# Mutating a minibinder against a Bacillus DUF4176 protein

Our target is a DUF4176 domain-containing protein from Bacillus.

Here is its sequence: MGQNLELELLPIGSVIMFKDWEHPLMVYGRKQMDSETKRTWDYVCCYFPHGNISSEYNFFLNHEDISSVLHLGFINEAELEFQKLFKKEVEEKR

And here is the minibinder we start from: GYSVDDFPPEQVPFMYAVALHSVLRLNPDADEEKIKEFVEFLIENPDISVDSPEVRSYAKKFGLSEEQVKFVARKMLRLIEYFRNN

Every structure and binding outcome that follows is a computed prediction, with no measurement behind it.

## R25M

We begin with R25M, whose predicted affinity comes out far behind that of the starting design, our first baseline. R25, on the binder's helix 1, forms a salt bridge with target D34 and rests against target E36 and T37. With methionine there, the model finds no convincing placement for the binder. The likely cause is the loss of a positive charge facing an acidic patch, and we keep arginine.

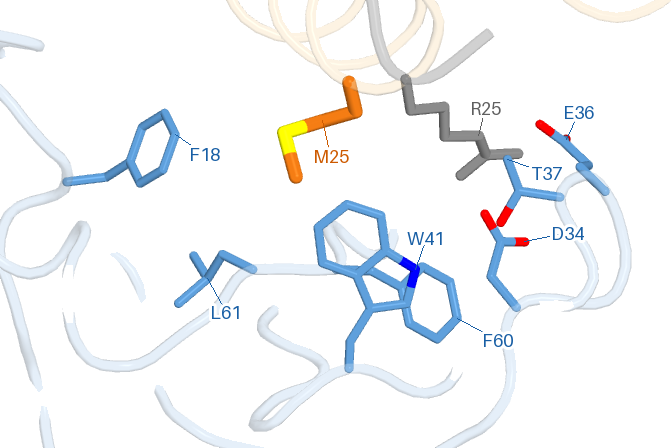
R25M is shown near target D34, E36 and T37, with the old side chain in gray, the new one in orange and target residues in blue. The close-ups each come from a single predicted structure, whose polar contacts are dashed; the text follows the consensus of the predictions, so the two can differ.

## P13K

Carrying P13K, the binder forms a predicted interaction that roughly matches the baseline's. The proline, in helix 1, lies against target H23, whereas lysine makes a salt bridge with target E22. One contact may simply compensate for the other. Proline stays.

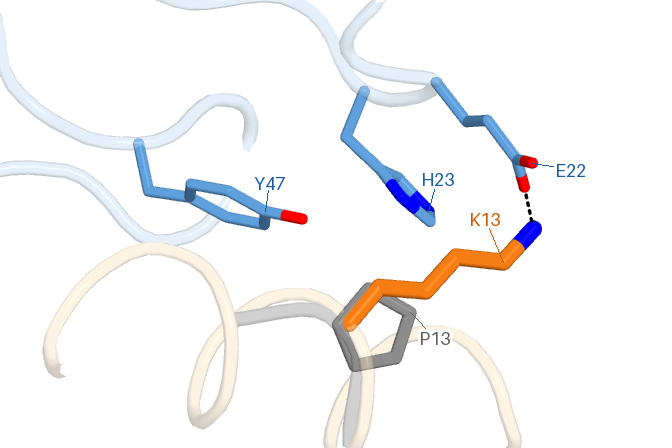
P13K is shown with target E22, H23 and Y47.

## H21N

Predicted affinity following H21N turns out higher. In helix 1, the histidine touches target F59 and F60 and hydrogen-bonds to the F60 backbone. Asparagine gives up the packing against F60 but keeps the rest.

Now look one helical turn along. Binder R25 leaves target T37 and settles against target W41 and F60, while binder L26 picks up T37. Elsewhere, binder K75 loses a backbone hydrogen bond to target Y57. Plausibly, the smaller side chain preserves the useful hydrogen bond at position 21 while making room for the arginine. This mutant becomes our baseline.

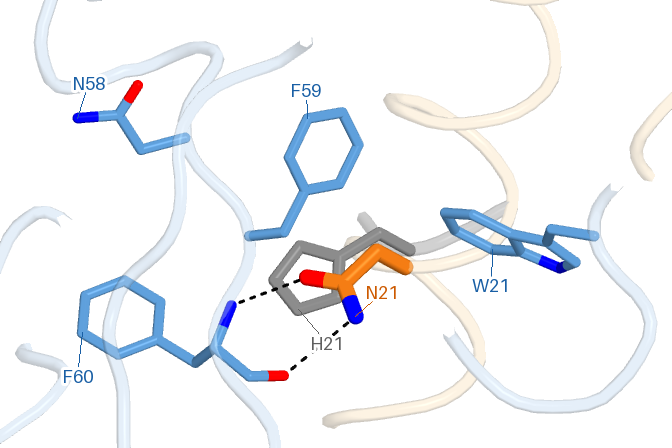
H21N is shown with target W21, N58, F59 and F60.

## N21F

Modelled binding by the N21F mutant trails the baseline by a wide margin. Phenylalanine still meets target F59, but its ring cannot make asparagine's hydrogen bond to the target's F60 backbone. Binder F71 also loses touch with target E36. Aromatic neighbours, it seems, are not reason enough to give up a polar contact, so we keep asparagine.

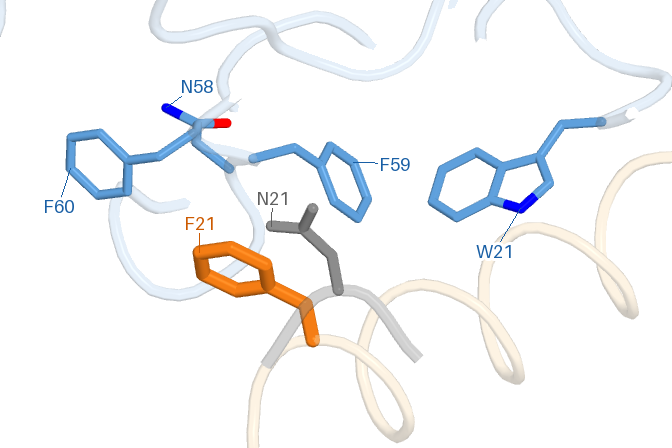
N21F appears beside target W21, F59 and F60.

## P13I

According to the structural model, P13I decreases binding to the target. Isoleucine lies against target H23 just as proline does, and the contact that disappears is elsewhere, between binder F83 and target H50. These contacts don't clearly explain the drop. The baseline stands.

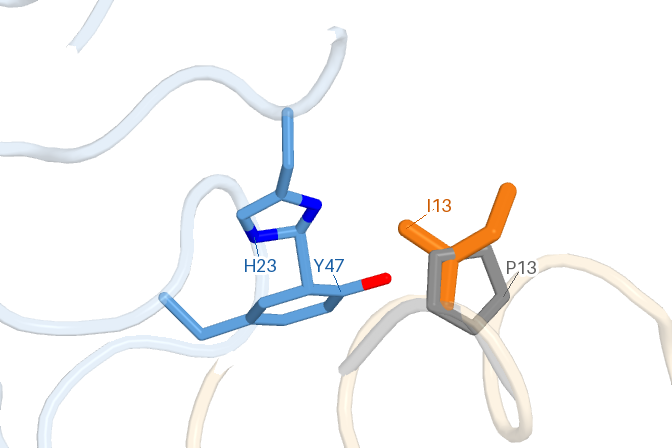
P13I appears beside target H23 and Y47.

## L24Q

L24Q is expected to improve binding. The leucine, in helix 1, has no consistent contact with the target, and glutamine only grazes target K19. Binder A17 gains a contact with target Y47, while binder F83 loses target H50, so that loss need not be harmful in itself.

A polar side chain may suit this edge of the interface better, although such a faint contact explains little. We carry L24Q forward, and the baseline is now H21N+L24Q.

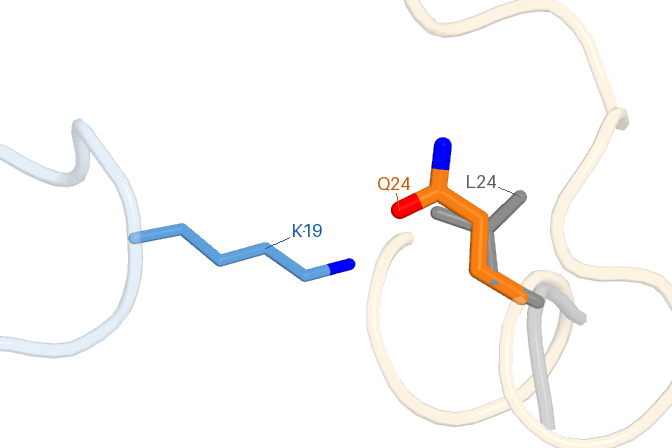
L24Q is shown next to target K19.

## A17D

Set against that baseline, the A17D mutant comes out far behind in predicted affinity. The alanine, on helix 1, nestles among target W21, Y47 and F59. Aspartate keeps those neighbours and even adds a hydrogen bond to Y47, and other contacts appear at binder N21, R25 and K75.

But binder P13 lets go of target H23, and binder F14 of target H50 and I53. Burying a charge among aromatic rings, and disturbing the packing nearby, probably costs more than the new bonds repay. Alanine stays.

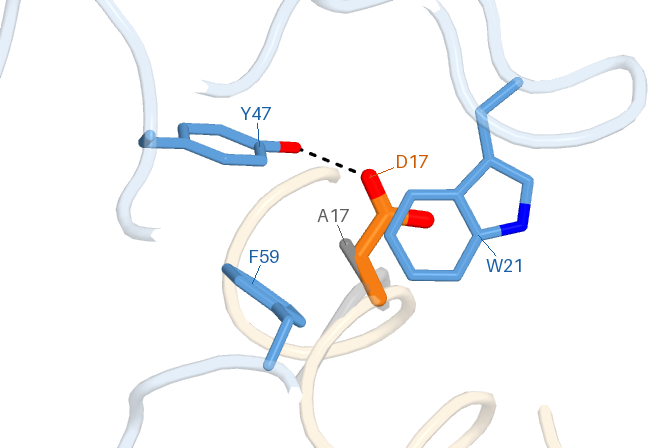
A17D is shown among target W21, Y47 and F59.

## F14D

With F14D, the binder's predicted interaction is far weaker than the baseline's. F14 reaches from helix 1 into a largely aromatic patch formed by target Y47, H50, I53, Y57 and F59. The mutant has no reliable bound arrangement. Aspartate is short and charged, and presumably cannot replace the ring's broad nonpolar surface. We keep phenylalanine.

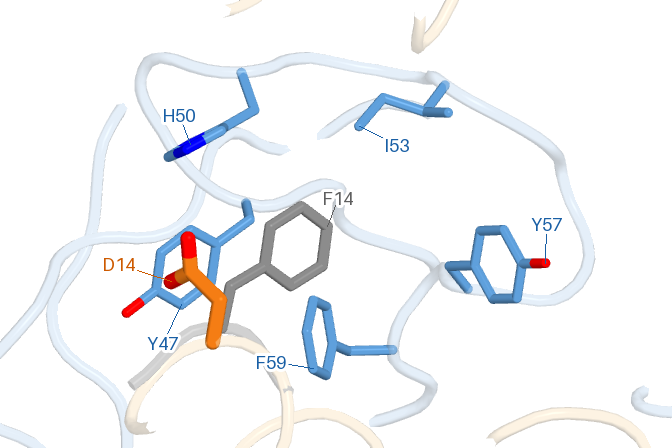
F14D, laid onto the earlier design's pose, is shown with target Y47, H50, I53, Y57 and F59.

## N21M

Computed affinity after N21M turns out much lower. Asparagine touches target F59 and bonds to the F60 backbone, but with methionine the model cannot settle on a complex. Even a flexible hydrophobic side chain fares poorly here, which again points to the missing hydrogen bond, perhaps along with crowding. The baseline is unchanged.

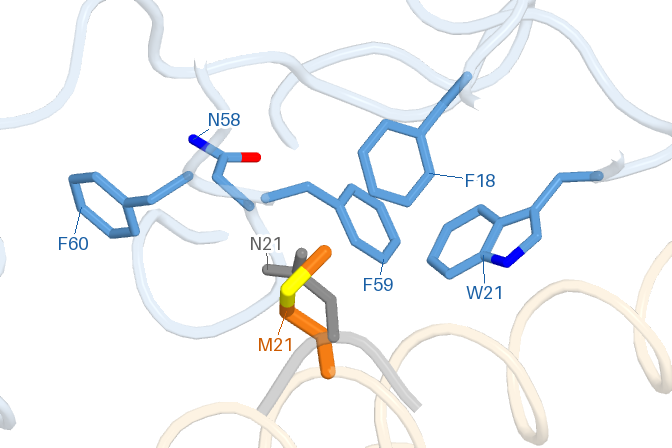
N21M is shown with target F18, W21, F59 and F60.

## R25E

Predicted binding by the R25E mutant falls far short of the baseline. In that baseline, binder R25 forms salt bridges with target D34 and E36 and leans on target W41 and F60. Glutamate leaves the binder without a dependable placement. Repulsion is the natural explanation, since a negative charge would now face an acidic patch. Arginine stays.

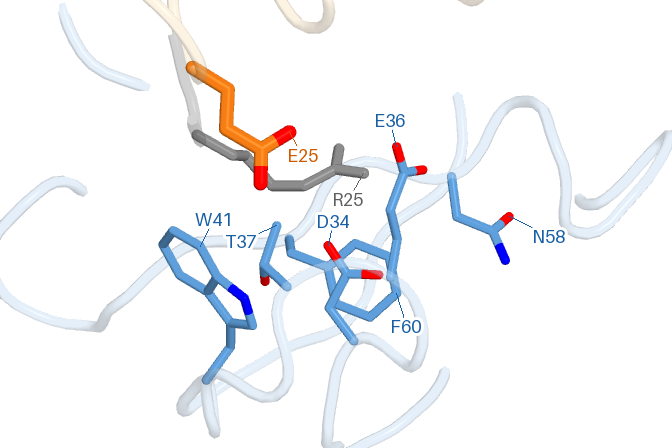
R25E appears with target D34, E36, W41 and F60.

## E10L

In the model, E10L leaves binding essentially unaffected. The glutamate, on helix 1, makes no lasting target contact, and leucine merely brushes target H23, Y47 and H50. The position is probably too peripheral for extra hydrophobic surface to pay off, and the mutation is not kept.

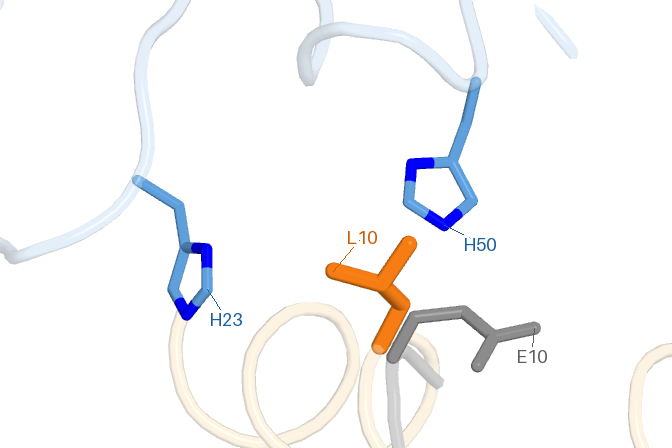
E10L appears near target H23 and H50.

## L20F

L20F is expected to weaken binding sharply. This helix 1 leucine sits against target W21, and so does phenylalanine, with no contact changing elsewhere. The larger, more rigid ring may fit poorly, but the contacts themselves offer no explanation. We stay with leucine.

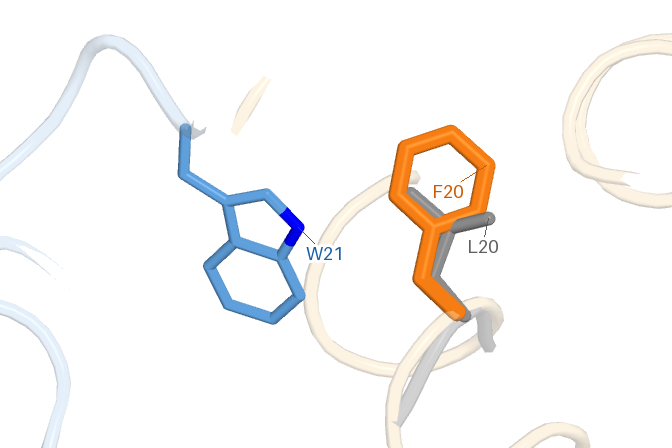
L20F is shown against target W21.

## F71R

The predicted affinity of the F71R mutant comes out about even with the baseline. We are now on the binder's helix 4, where F71 rests on target E36. Arginine keeps that contact and adds a salt bridge.

Meanwhile, binder R25 and K75 lose their own salt bridges to E36, although binder R25 and L26 gain some packing nearby. The new charge appears to compete for a partner that is already taken. Phenylalanine remains.

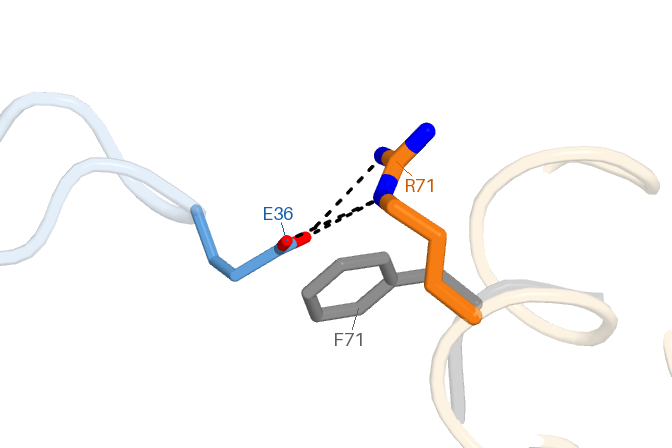
F71R is shown beside target E36.

## N21Y

Carrying N21Y, the binder is predicted to interact far more weakly than the baseline does. No trustworthy complex emerges, so we cannot inspect the new contacts. Tyrosine can form hydrogen bonds, but its hydroxyl sits at the end of a bulky ring, probably too far out to replace asparagine's bond to the target's F60 backbone. Asparagine stays.

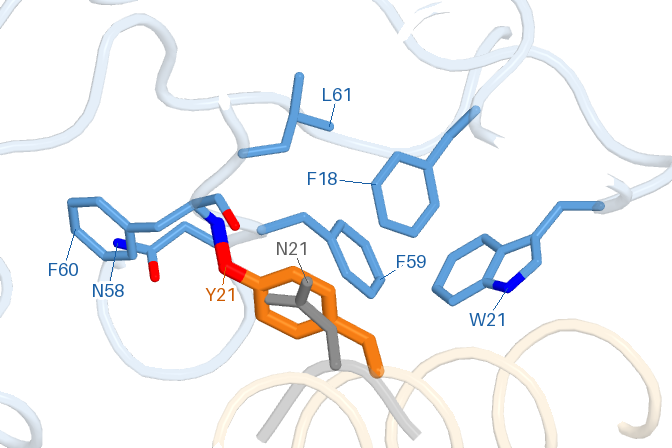
N21Y is shown with target F18, W21, F59, F60 and L61.

## L26Q

Modelled affinity following L26Q turns out about the same. The leucine, in helix 1, touches target T37. Glutamine does too, and adds a hydrogen bond to the backbone of target E36, while binder R25 gains packing against target D34. The new bond may do little more than replace one with water. We keep leucine.

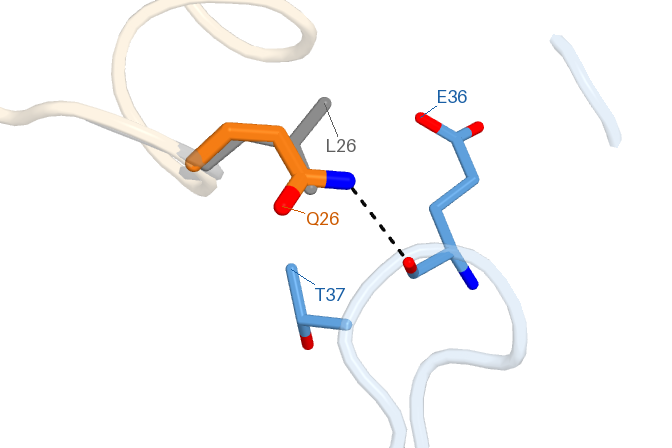
L26Q appears beside target E36 and T37.

## R25Q

Computed binding by the R25Q mutant lags far behind the baseline, and the binder's position on the target becomes uncertain. Glutamine is polar but neutral, so it cannot reproduce arginine's salt bridges with target D34 and E36. It also has less reach toward target W41 and F60. Polarity alone appears insufficient, and arginine remains.

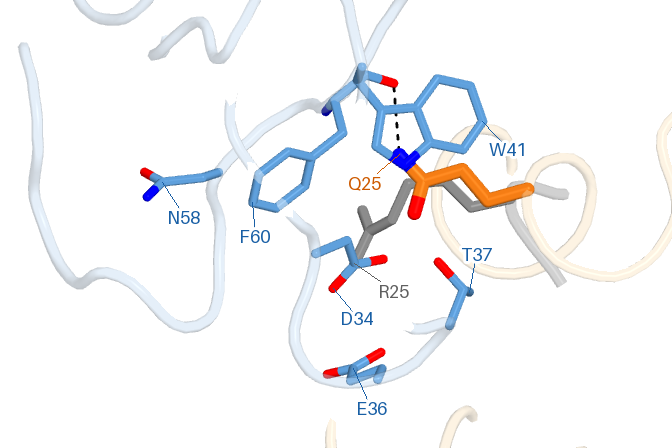
R25Q is shown with target D34, E36, W41 and F60.

## F14M

According to the model, F14M decreases binding. Methionine retains phenylalanine's contacts with target Y47, H50 and I53 but misses Y57 and F59, while binder F83 regains target H50. The penalty is milder than with aspartate, suggesting that a nonpolar chain does part of the job and that the ring helps span the whole patch. We keep phenylalanine.

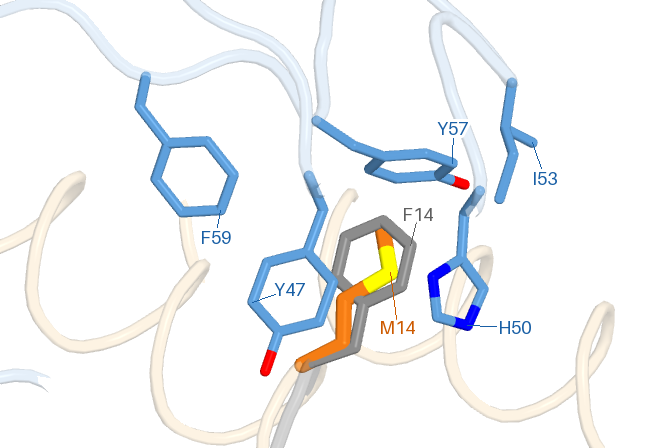
F14M is shown among target Y47, H50, I53, Y57 and F59.

## P13V

P13V is expected to weaken binding. Valine loses proline's contact with target H23 and only skims target Y47. Binder F14 also loses target Y57, and binder A17 loses Y47. Valine and isoleucine both branch close to the backbone, unlike the tolerated lysine, so that shape may sit awkwardly in this part of the helix. Proline stays.

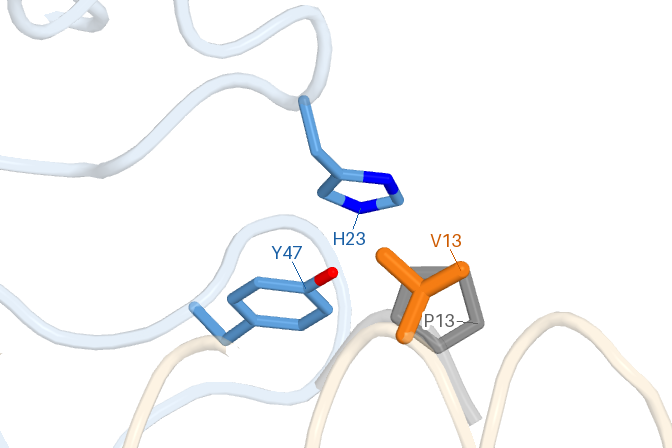
P13V is shown with target H23 and Y47.

## H21N+L24Q and what the target wants

Our best design carries H21N+L24Q. It is predicted to bind far better than the starting design, and its interface is modelled with confidence.

Here is its sequence: GYSVDDFPPEQVPFMYAVALNSVQRLNPDADEEKIKEFVEFLIENPDISVDSPEVRSYAKKFGLSEEQVKFVARKMLRLIEYFRNN

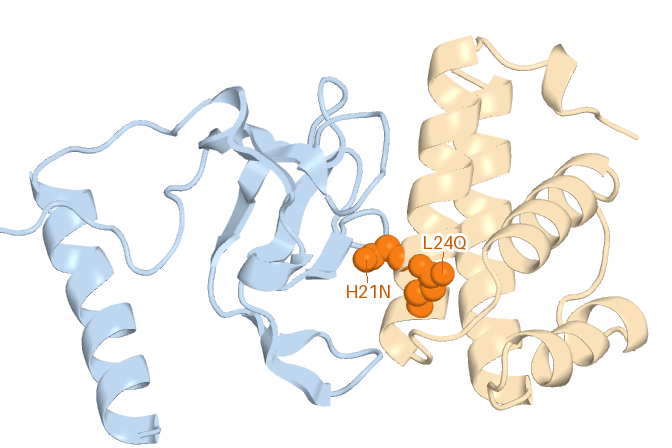
The whole final complex is shown with the target in pale blue, the binder in pale orange and the H21N+L24Q side chains as orange spheres.

So what do the predictions favor? They favor a binder whose helix 1 covers the target's aromatic surface with closely fitted nonpolar side chains: a ring at F14, a small uncharged residue at A17 and leucine at position 20. Further along, they favor a compact polar N21 that bonds to the target's F60 backbone, glutamine over leucine at position 24, and a long, positive R25 facing target D34 and E36.

Binder V18 adds packing, and helix 4 contributes salt bridges from K75 and R78 to target E36 and E56 respectively, with further packing from L79 and Y82. None of these is mutated here, so their preferences remain open. The substitutions tried at binder positions 10, 26 and 71 are tolerated but bring no predicted gain.

What the predictions tell us to avoid in the binder is negative charge at 14 or 17, isoleucine or valine at 13, phenylalanine at 20, large hydrophobic side chains at 21, and the loss of arginine at 25.